Designing a nanobody against a sugar O-acetyltransferase

The target, sugar O-acetyltransferase from Skermanella stibiiresistens: MTGPVVIVGAGGHAKVVRDALESAGFVIAGVTERDAAAAARNFPDLPYLGTDEGLADRFAPTAGYLTIGVGGACSTDGRRRLHERFSDQGYRFARVVHRMAYLAAGVQVSEGVQVMAGAVIQPGASVGAYALINTRAVVDHDCFVGAHAHVGPNATLTAAVWVGAGAFVGAGATVLPGRRIGAGALIAAGAVVTRDVPDGLRVAGVPAAPLTPRRG

The starting nanobody, numbered sequentially along its chain: QVQLQESGGGLVQAGGSLRLSCAVSGSDFRIYGMGWYRQAPGKQREFVASIFDDGEIKYRDSVKGRFTISRDNAKNTVYLQMNSLKPEDTAVYYCNAVLQSIENPRVFYDYWGQGTQVTVSS

Predicted starting complex, target first:
Amino acid sequence: MTGPVVIVGAGGHAKVVRDALESAGFVIAGVTERDAAAAARNFPDLPYLGTDEGLADRFAPTAGYLTIGVGGACSTDGRRRLHERFSDQGYRFARVVHRMAYLAAGVQVSEGVQVMAGAVIQPGASVGAYALINTRAVVDHDCFVGAHAHVGPNATLTAAVWVGAGAFVGAGATVLPGRRIGAGALIAAGAVVTRDVPDGLRVAGVPAAPLTPRRG
Amino acid sequence: QVQLQESGGGLVQAGGSLRLSCAVSGSDFRIYGMGWYRQAPGKQREFVASIFDDGEIKYRDSVKGRFTISRDNAKNTVYLQMNSLKPEDTAVYYCNAVLQSIENPRVFYDYWGQGTQVTVSS
């Protein structure tokens, strides 16, 4: 038992995070959520601690850990901003690994990482702070997953893939061996990435190709 | 019965030092984490420093390099060494302790001291 945890945000991803926390034996001290009715619907049996404003008055940084219940549909920016704001206030973030996830011996999992049910992380891989390795995602041997990156449900990073900070790998995407996914890049759901993807670039399809960049 | 006893506050000139201490008395608990918070007149209570049972330490950015938190597990006491004090450090400093029940490890208790005044004159 590593201490009490508050889930920040009470939407759909928060339900997945709760399952992971319970599987790993965490004590859940409550949830925060802007929409009190949503918190009551999704978590009627957990304490509602109000919005994330003024959380320190109800759950001081010394009292335990936070974990982010916001998943983001195709961006990592929301999670990143929450991590930054609460870290500035002195909060720590739980390392959340579902009991049904497989982590090979020696795998490094940093502060605030979430590894959901059925995910597999193979030898030599490392996962940077605050990254999300979602349900049934595969991180093969010698991969690097940067801070705040999101490896979506059922996505596959094959051997020695490098995922930059804040990159988003969509559900069911496959990244071929040795490819580099640039910081903040977006890989659309179901894409097959056969070439390196520059920082910030959005790609889709099989084989993945650039989406038209948004003009300034 | 759990009690927190703060000491070490007082008046000091800018550039000076103080050492605060906070002792936890009582039985049937493990200390999960301890920390220091402060509240200046008219302001909200703010985090200063914390230390946890795994040895992890956190500081508010404005005190990094000037303040050092430490603990003496034999005495159940946490210390805050405050160096290079500035007038803006003037506040009531509160000790906080989070205790884990030995009988039920899922139960945690949150305790606050009564505060000790720190005044830094210019």

All structures and binding effects described here come from computed predictions, not measurements.

1. Is E56→D, in the nanobody's CDR2, likely to strengthen binding?

Result: No, it is probably neutral. The shorter acid keeps the salt bridge and packing with target R92. It also escapes the nearby negative charge of target E111, but to no evident benefit. The starting sequence remains the working design.

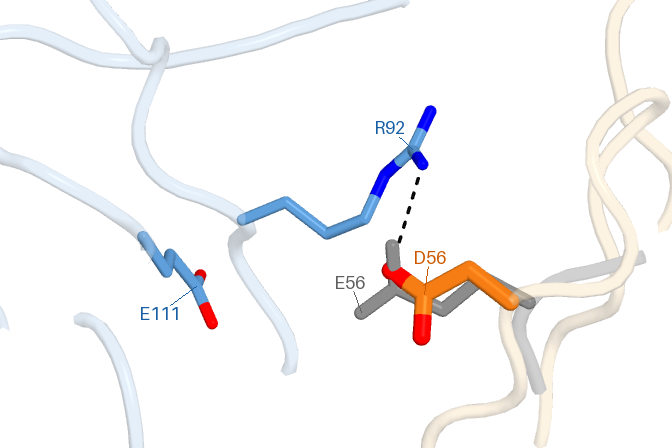
E56→D near target R92 and E111, with the old side chain gray, the new one orange and target residues blue. These views use one predicted model apiece and draw its polar contacts as dashes; the text counts only contacts that most of the models share.

2. With Y32→R and G35→I in CDR1 and D54→E in CDR2, does the binder become less sticky?

Result: No, it is predicted to be about equally sticky, though it docks differently. Y32 lay against target G3, P4 and G64 and hydrogen-bonded to R92; arginine instead reaches target Q108, V109 and S110. E54 trades a salt bridge with target R92 for hydrogen bonds to S110 and the A129 backbone, while I35 only grazes R92. The new contacts seem merely to replace the old, and nothing is kept.

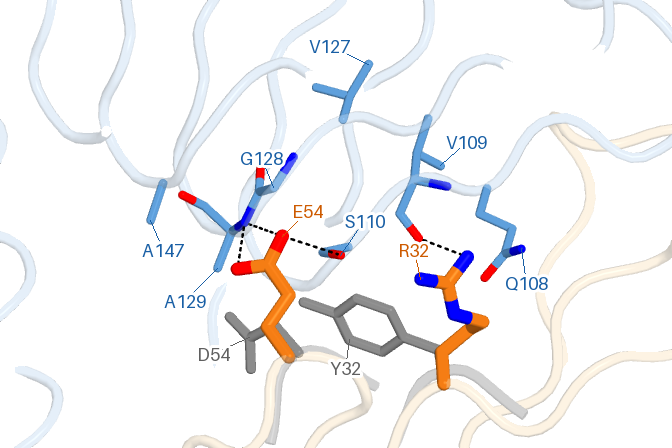
Y32→R and D54→E with target Q108, V109, S110 and A129.

3. Do F52→Y and E56→D in CDR2, with F108→W in CDR3, make the binder less effective?

Result: Yes, it is predicted to be far less effective, and no reliable pose emerges. F52 rested on target T62 and R92, and F108 on target P4 and V27. Since E56→D alone is neutral, suspicion falls on the enlarged rings, though neither is tested separately.

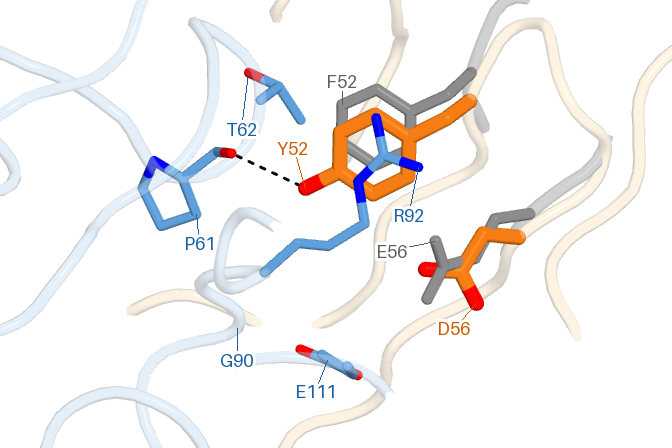
F52→Y and E56→D near target T62, R92 and E111.

4. Is E56→D, joined by I102→V, V107→K and F108→Y in CDR3, harmful or helpful to the complex?

Result: Harmful, according to the prediction, and the docking becomes uncertain. Binder positions 102 and 107 had no lasting target contact, and tyrosine only adds a hydroxyl to the ring that lay on target P4 and V27. The contacts do not explain the loss.

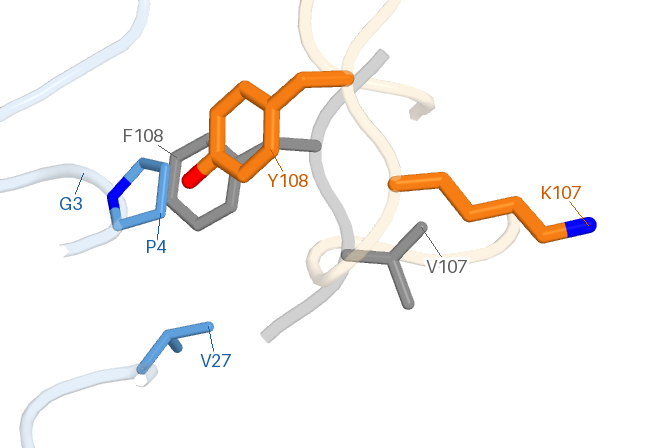
F108→Y and V107→K near target G3, P4 and V27.

5. Does E56→D, with Q100→R, F108→Y and D110→T in CDR3, weaken binding?

Result: No, it greatly strengthens predicted binding. D56 holds the salt bridge to target R92, and Y108 stays on target P4 while leaving V27. Neither R100 nor T110 touches the target steadily. Elsewhere, binder D54 picks up target M1, and binder K58 picks up G90. The binder's more positive charge might help, but no single change can take the credit. This mutant becomes the working design.

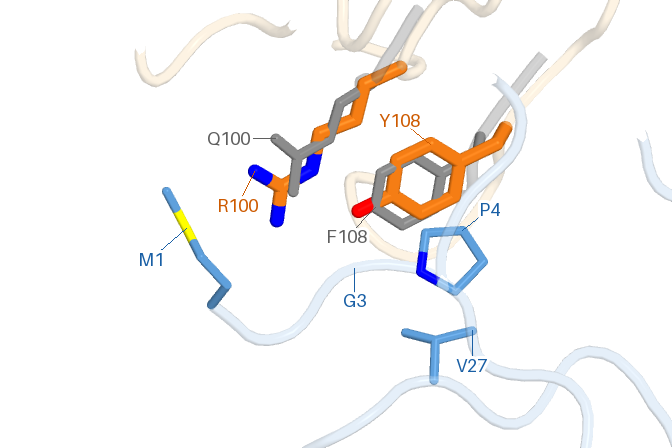
F108→Y and Q100→R near target M1, P4 and V27.

6. Are D54→Y and K58→T in CDR2, with R106→L and Y108→W in CDR3, likely to strengthen binding?

Result: No, they probably weaken it greatly, leaving no dependable pose. All four original residues touched the target: D54 at M1, K58 at G90 and Y91, R106 at V27, and Y108 at P4. Shortening two long side chains while enlarging two others may spoil the fit in several places.

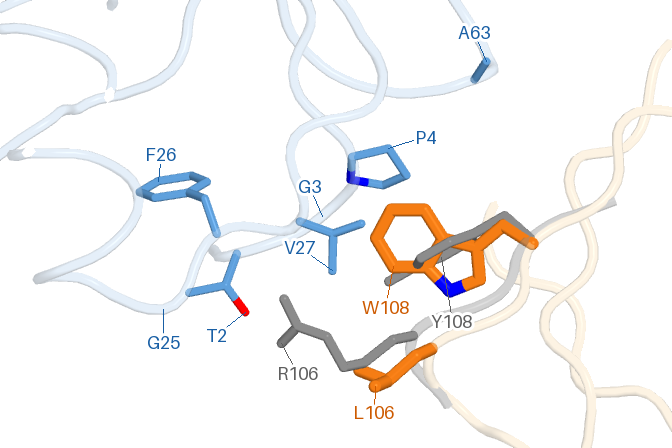
Y108→W and R106→L near target P4 and V27.

7. With F52→H in CDR2, does the binder become less sticky?

Result: No, it is predicted to become stickier. Histidine preserves the packing on target T62 and R92 and adds hydrogen bonds to R92 and the T62 backbone. A compact ring with polar nitrogens apparently suits these polar neighbours better than phenylalanine. Binder K58 also gains a hydrogen bond to target S87, while D54 leaves target M1. H52 joins the working design.

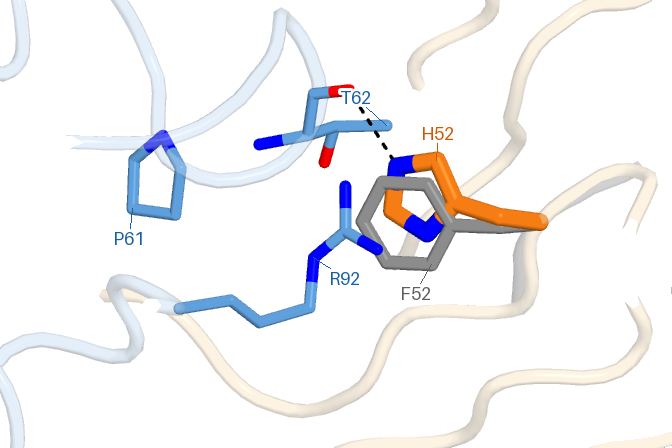
F52→H beside target P61, T62 and R92.

8. Does G33→L in CDR1 make the binder less effective?

Result: Yes, far less effective in the prediction, with no settled pose. Glycine only brushed target T62. Leucine may find no room there, or the loop may need glycine's backbone freedom.

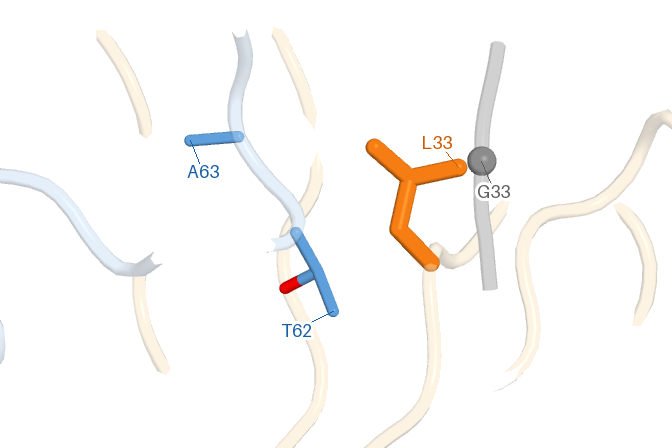
G33→L near target T62 and A63.

9. Is G35→S in CDR1, with N96→L, R106→L and Y108→W in CDR3, harmful or helpful?

Result: It is predicted to be harmful, and the pose shifts. Serine, like glycine, hardly meets target T62, but L96 cannot make asparagine's hydrogen bond to that residue. L106 keeps target V27 and adds A29, while W108 leaves target P4 for A29, F59 and A63. Binder Y32 loses its seat on target G3, P4 and G64. New salt bridges, from binder D54 to target R92 and binder K58 to target E111, apparently fail to compensate.

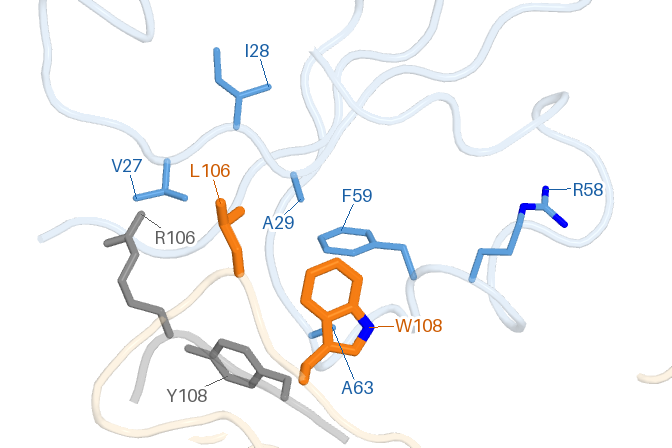
Y108→W and R106→L with target V27, A29, F59 and A63.

10. Does F29→D in CDR1, with I102→V and V107→K in CDR3, weaken binding?

Result: No, it strengthens predicted binding. None of these positions holds a steady target contact before or after, so any effect is presumably indirect, perhaps through loop shape. Both CDR3 changes also appear in the weaker mutant 4, which suggests that context matters. All three enter the working design.

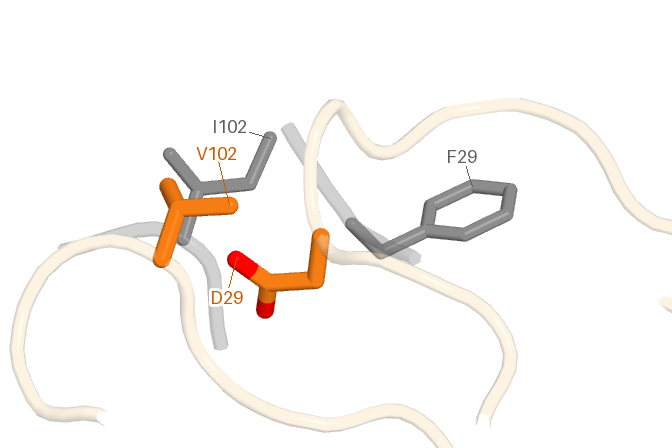
F29→D and I102→V, with no target residue close enough to draw.

11. Are Y32→N and G33→I in CDR1, K58→P in CDR2 and N96→R in CDR3 likely to strengthen binding?

Result: No, they probably weaken it severely, and no trustworthy pose remains. The mutant removes the ring on target G3, P4 and G64, the lysine bonded to target S87, and the asparagine bonded to target T62. It also puts bulk at position 33, as mutant 8 does. Any of these could contribute.

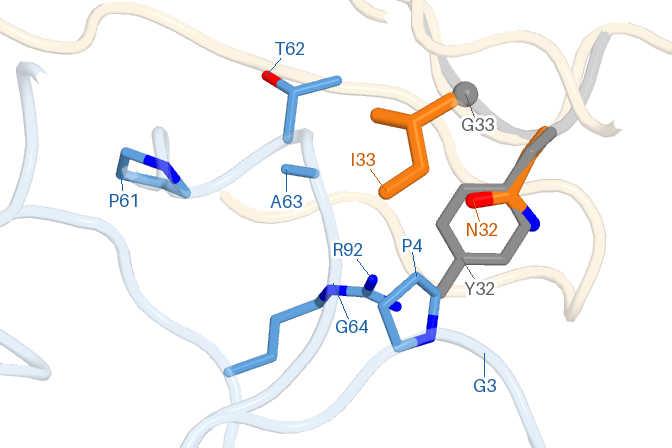
Y32→N and G33→I near target P4, T62, G64 and R92.

12. With Y108→E in CDR3, does the binder become less sticky?

Result: Yes, it is predicted to be much less sticky, with no clear docking. In the working design, tyrosine covers target G3 and P4. Glutamate offers charge instead of a flat ring, probably a poor match for this uncharged patch.

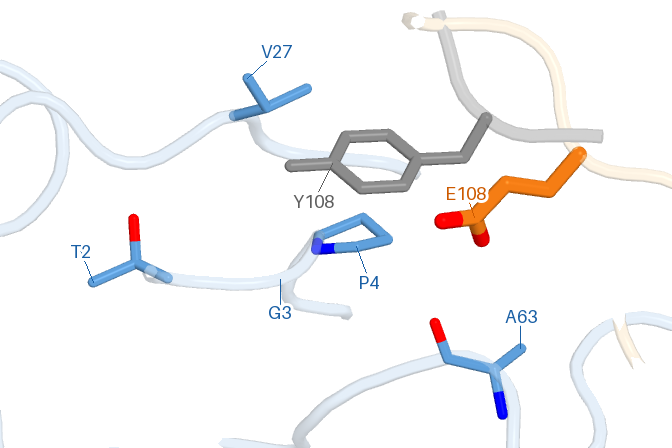
Y108→E near target G3, P4 and V27.

13. Does V98→H in CDR3 make the binder less effective?

Result: Yes, it is predicted to be less effective. Histidine retains valine's packing on target T62 and A63 and adds hydrogen bonds to both. However, binder Y32 moves toward target T2 and A63, losing P4 and its bond to R92, and framework F47 loses target P61. The larger side chain seems to gain local bonds at its neighbours' expense.

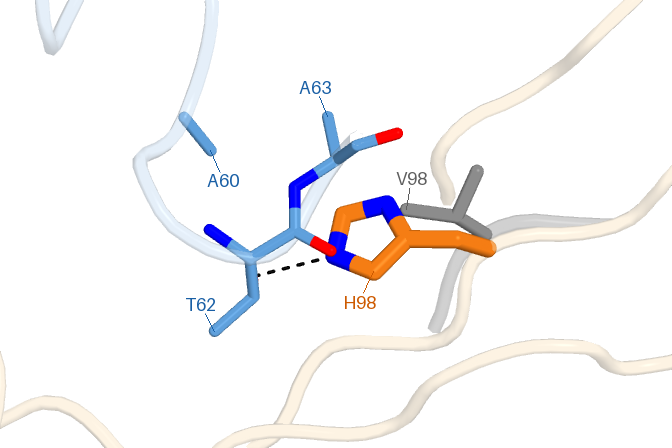
V98→H beside target A60, T62 and A63.

14. Is Y32→M in CDR1 harmful or helpful to the complex?

Result: Very harmful, by prediction. Methionine merely grazes target T2, giving up tyrosine's packing on G3, P4 and G64 and its hydrogen bond to R92. Binder H52 loses its bond to the target T62 backbone, and K58 its bond to target S87, although D54 and K58 gain contacts with R92. Tyrosine's ring and hydroxyl appear to steady this whole pose.

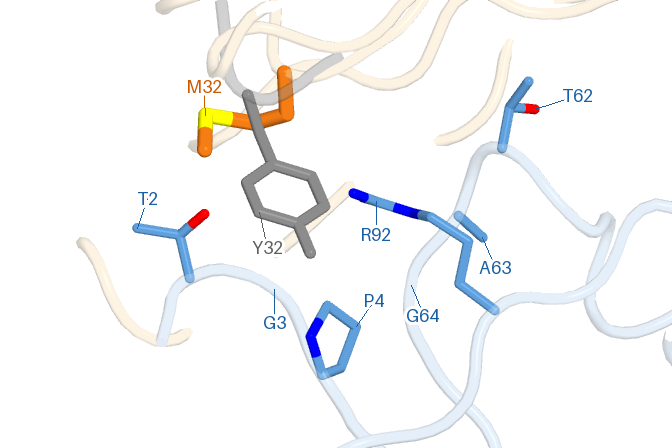
Y32→M near target T2, G3, P4, G64 and R92.

15. Do H52→W and K58→R in CDR2, with N96→Q and R106→W in CDR3, weaken binding?

Result: Yes, predicted binding falls sharply, and no convincing pose is found. Every replacement is larger. H52 and N96 both hydrogen-bonded to target T62, K58 bonded to S87, and R106 lay on V27. Crowding is plausible, though no one change can be blamed.

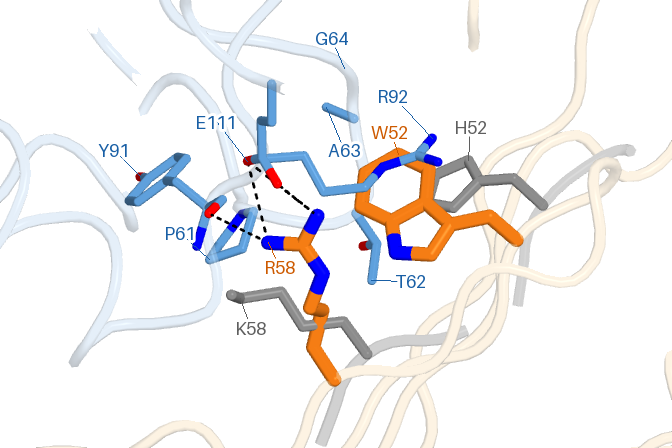
H52→W and K58→R near target T62, Y91 and R92.

16. Is G35→N in CDR1 likely to strengthen binding?

Result: No, it probably weakens it greatly, and the binder has no well-defined placement. Glycine made only glancing contact with target T62, so asparagine may disturb the fit nearby. Size alone is not the whole explanation: mutant 2 carries isoleucine here without a net loss, albeit in another pose.

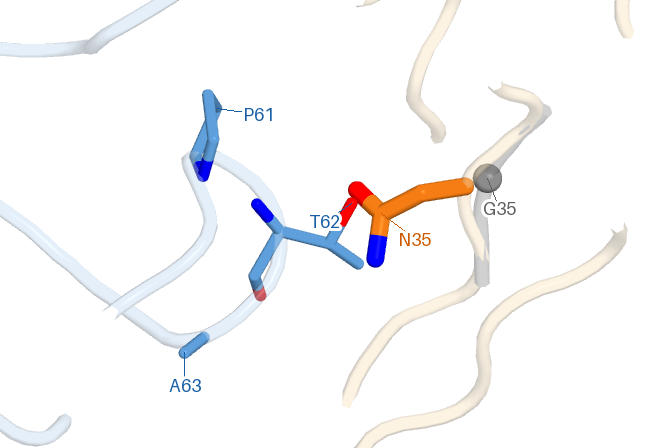
G35→N near target P61, T62 and A63.

The best design overall is mutant 10, predicted to bind far better than the start. It carries F29→D, F52→H, E56→D, Q100→R, I102→V, V107→K, F108→Y and D110→T.

Final sequence: QVQLQESGGGLVQAGGSLRLSCAVSGSDDRIYGMGWYRQAPGKQREFVASIHDDGDIKYRDSVKGRFTISRDNAKNTVYLQMNSLKPEDTAVYYCNAVLRSVENPRKYYTYWGQGTQVTVSS

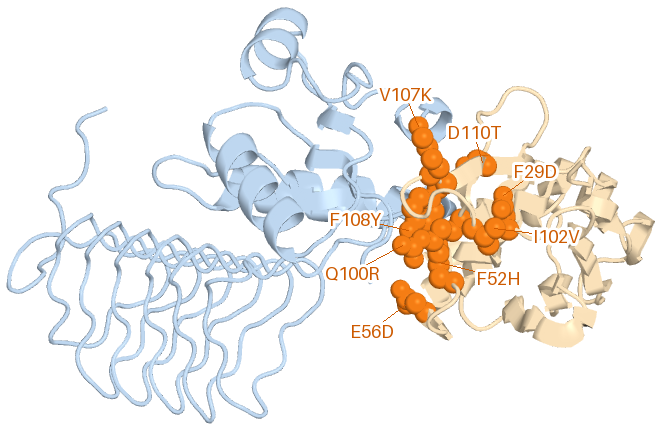
The final complex, with the target pale blue, the binder pale orange and the changed side chains as orange spheres.

What does this target want from a binder? Around target T62, the predictions favor hydrogen-bonding side chains at binder Y37, H52 and N96, with a compact, nonpolar V98 alongside. Target R92 takes hydrogen bonds from binder Y32 and H52 and a salt bridge from position 56, where either acid serves. The target's G3 and P4 suit the flat rings of binder Y32 and Y108. Binder K58 reaches target S87, G90 and Y91, and R106 lies on target V27. The framework contributes too: F47 rests on target P61, Q89 and G90, W112 touches A60, and R45 pairs with D57.

In this pose, the predictions argue against methionine at binder position 32, leucine at 33, asparagine at 35, histidine at 98 and glutamate at 108. Tryptophan at 108 and larger rings at 52 also fare poorly, though only in combination with other changes. Above all, they favor new hydrogen bonds that leave the surrounding contacts in place.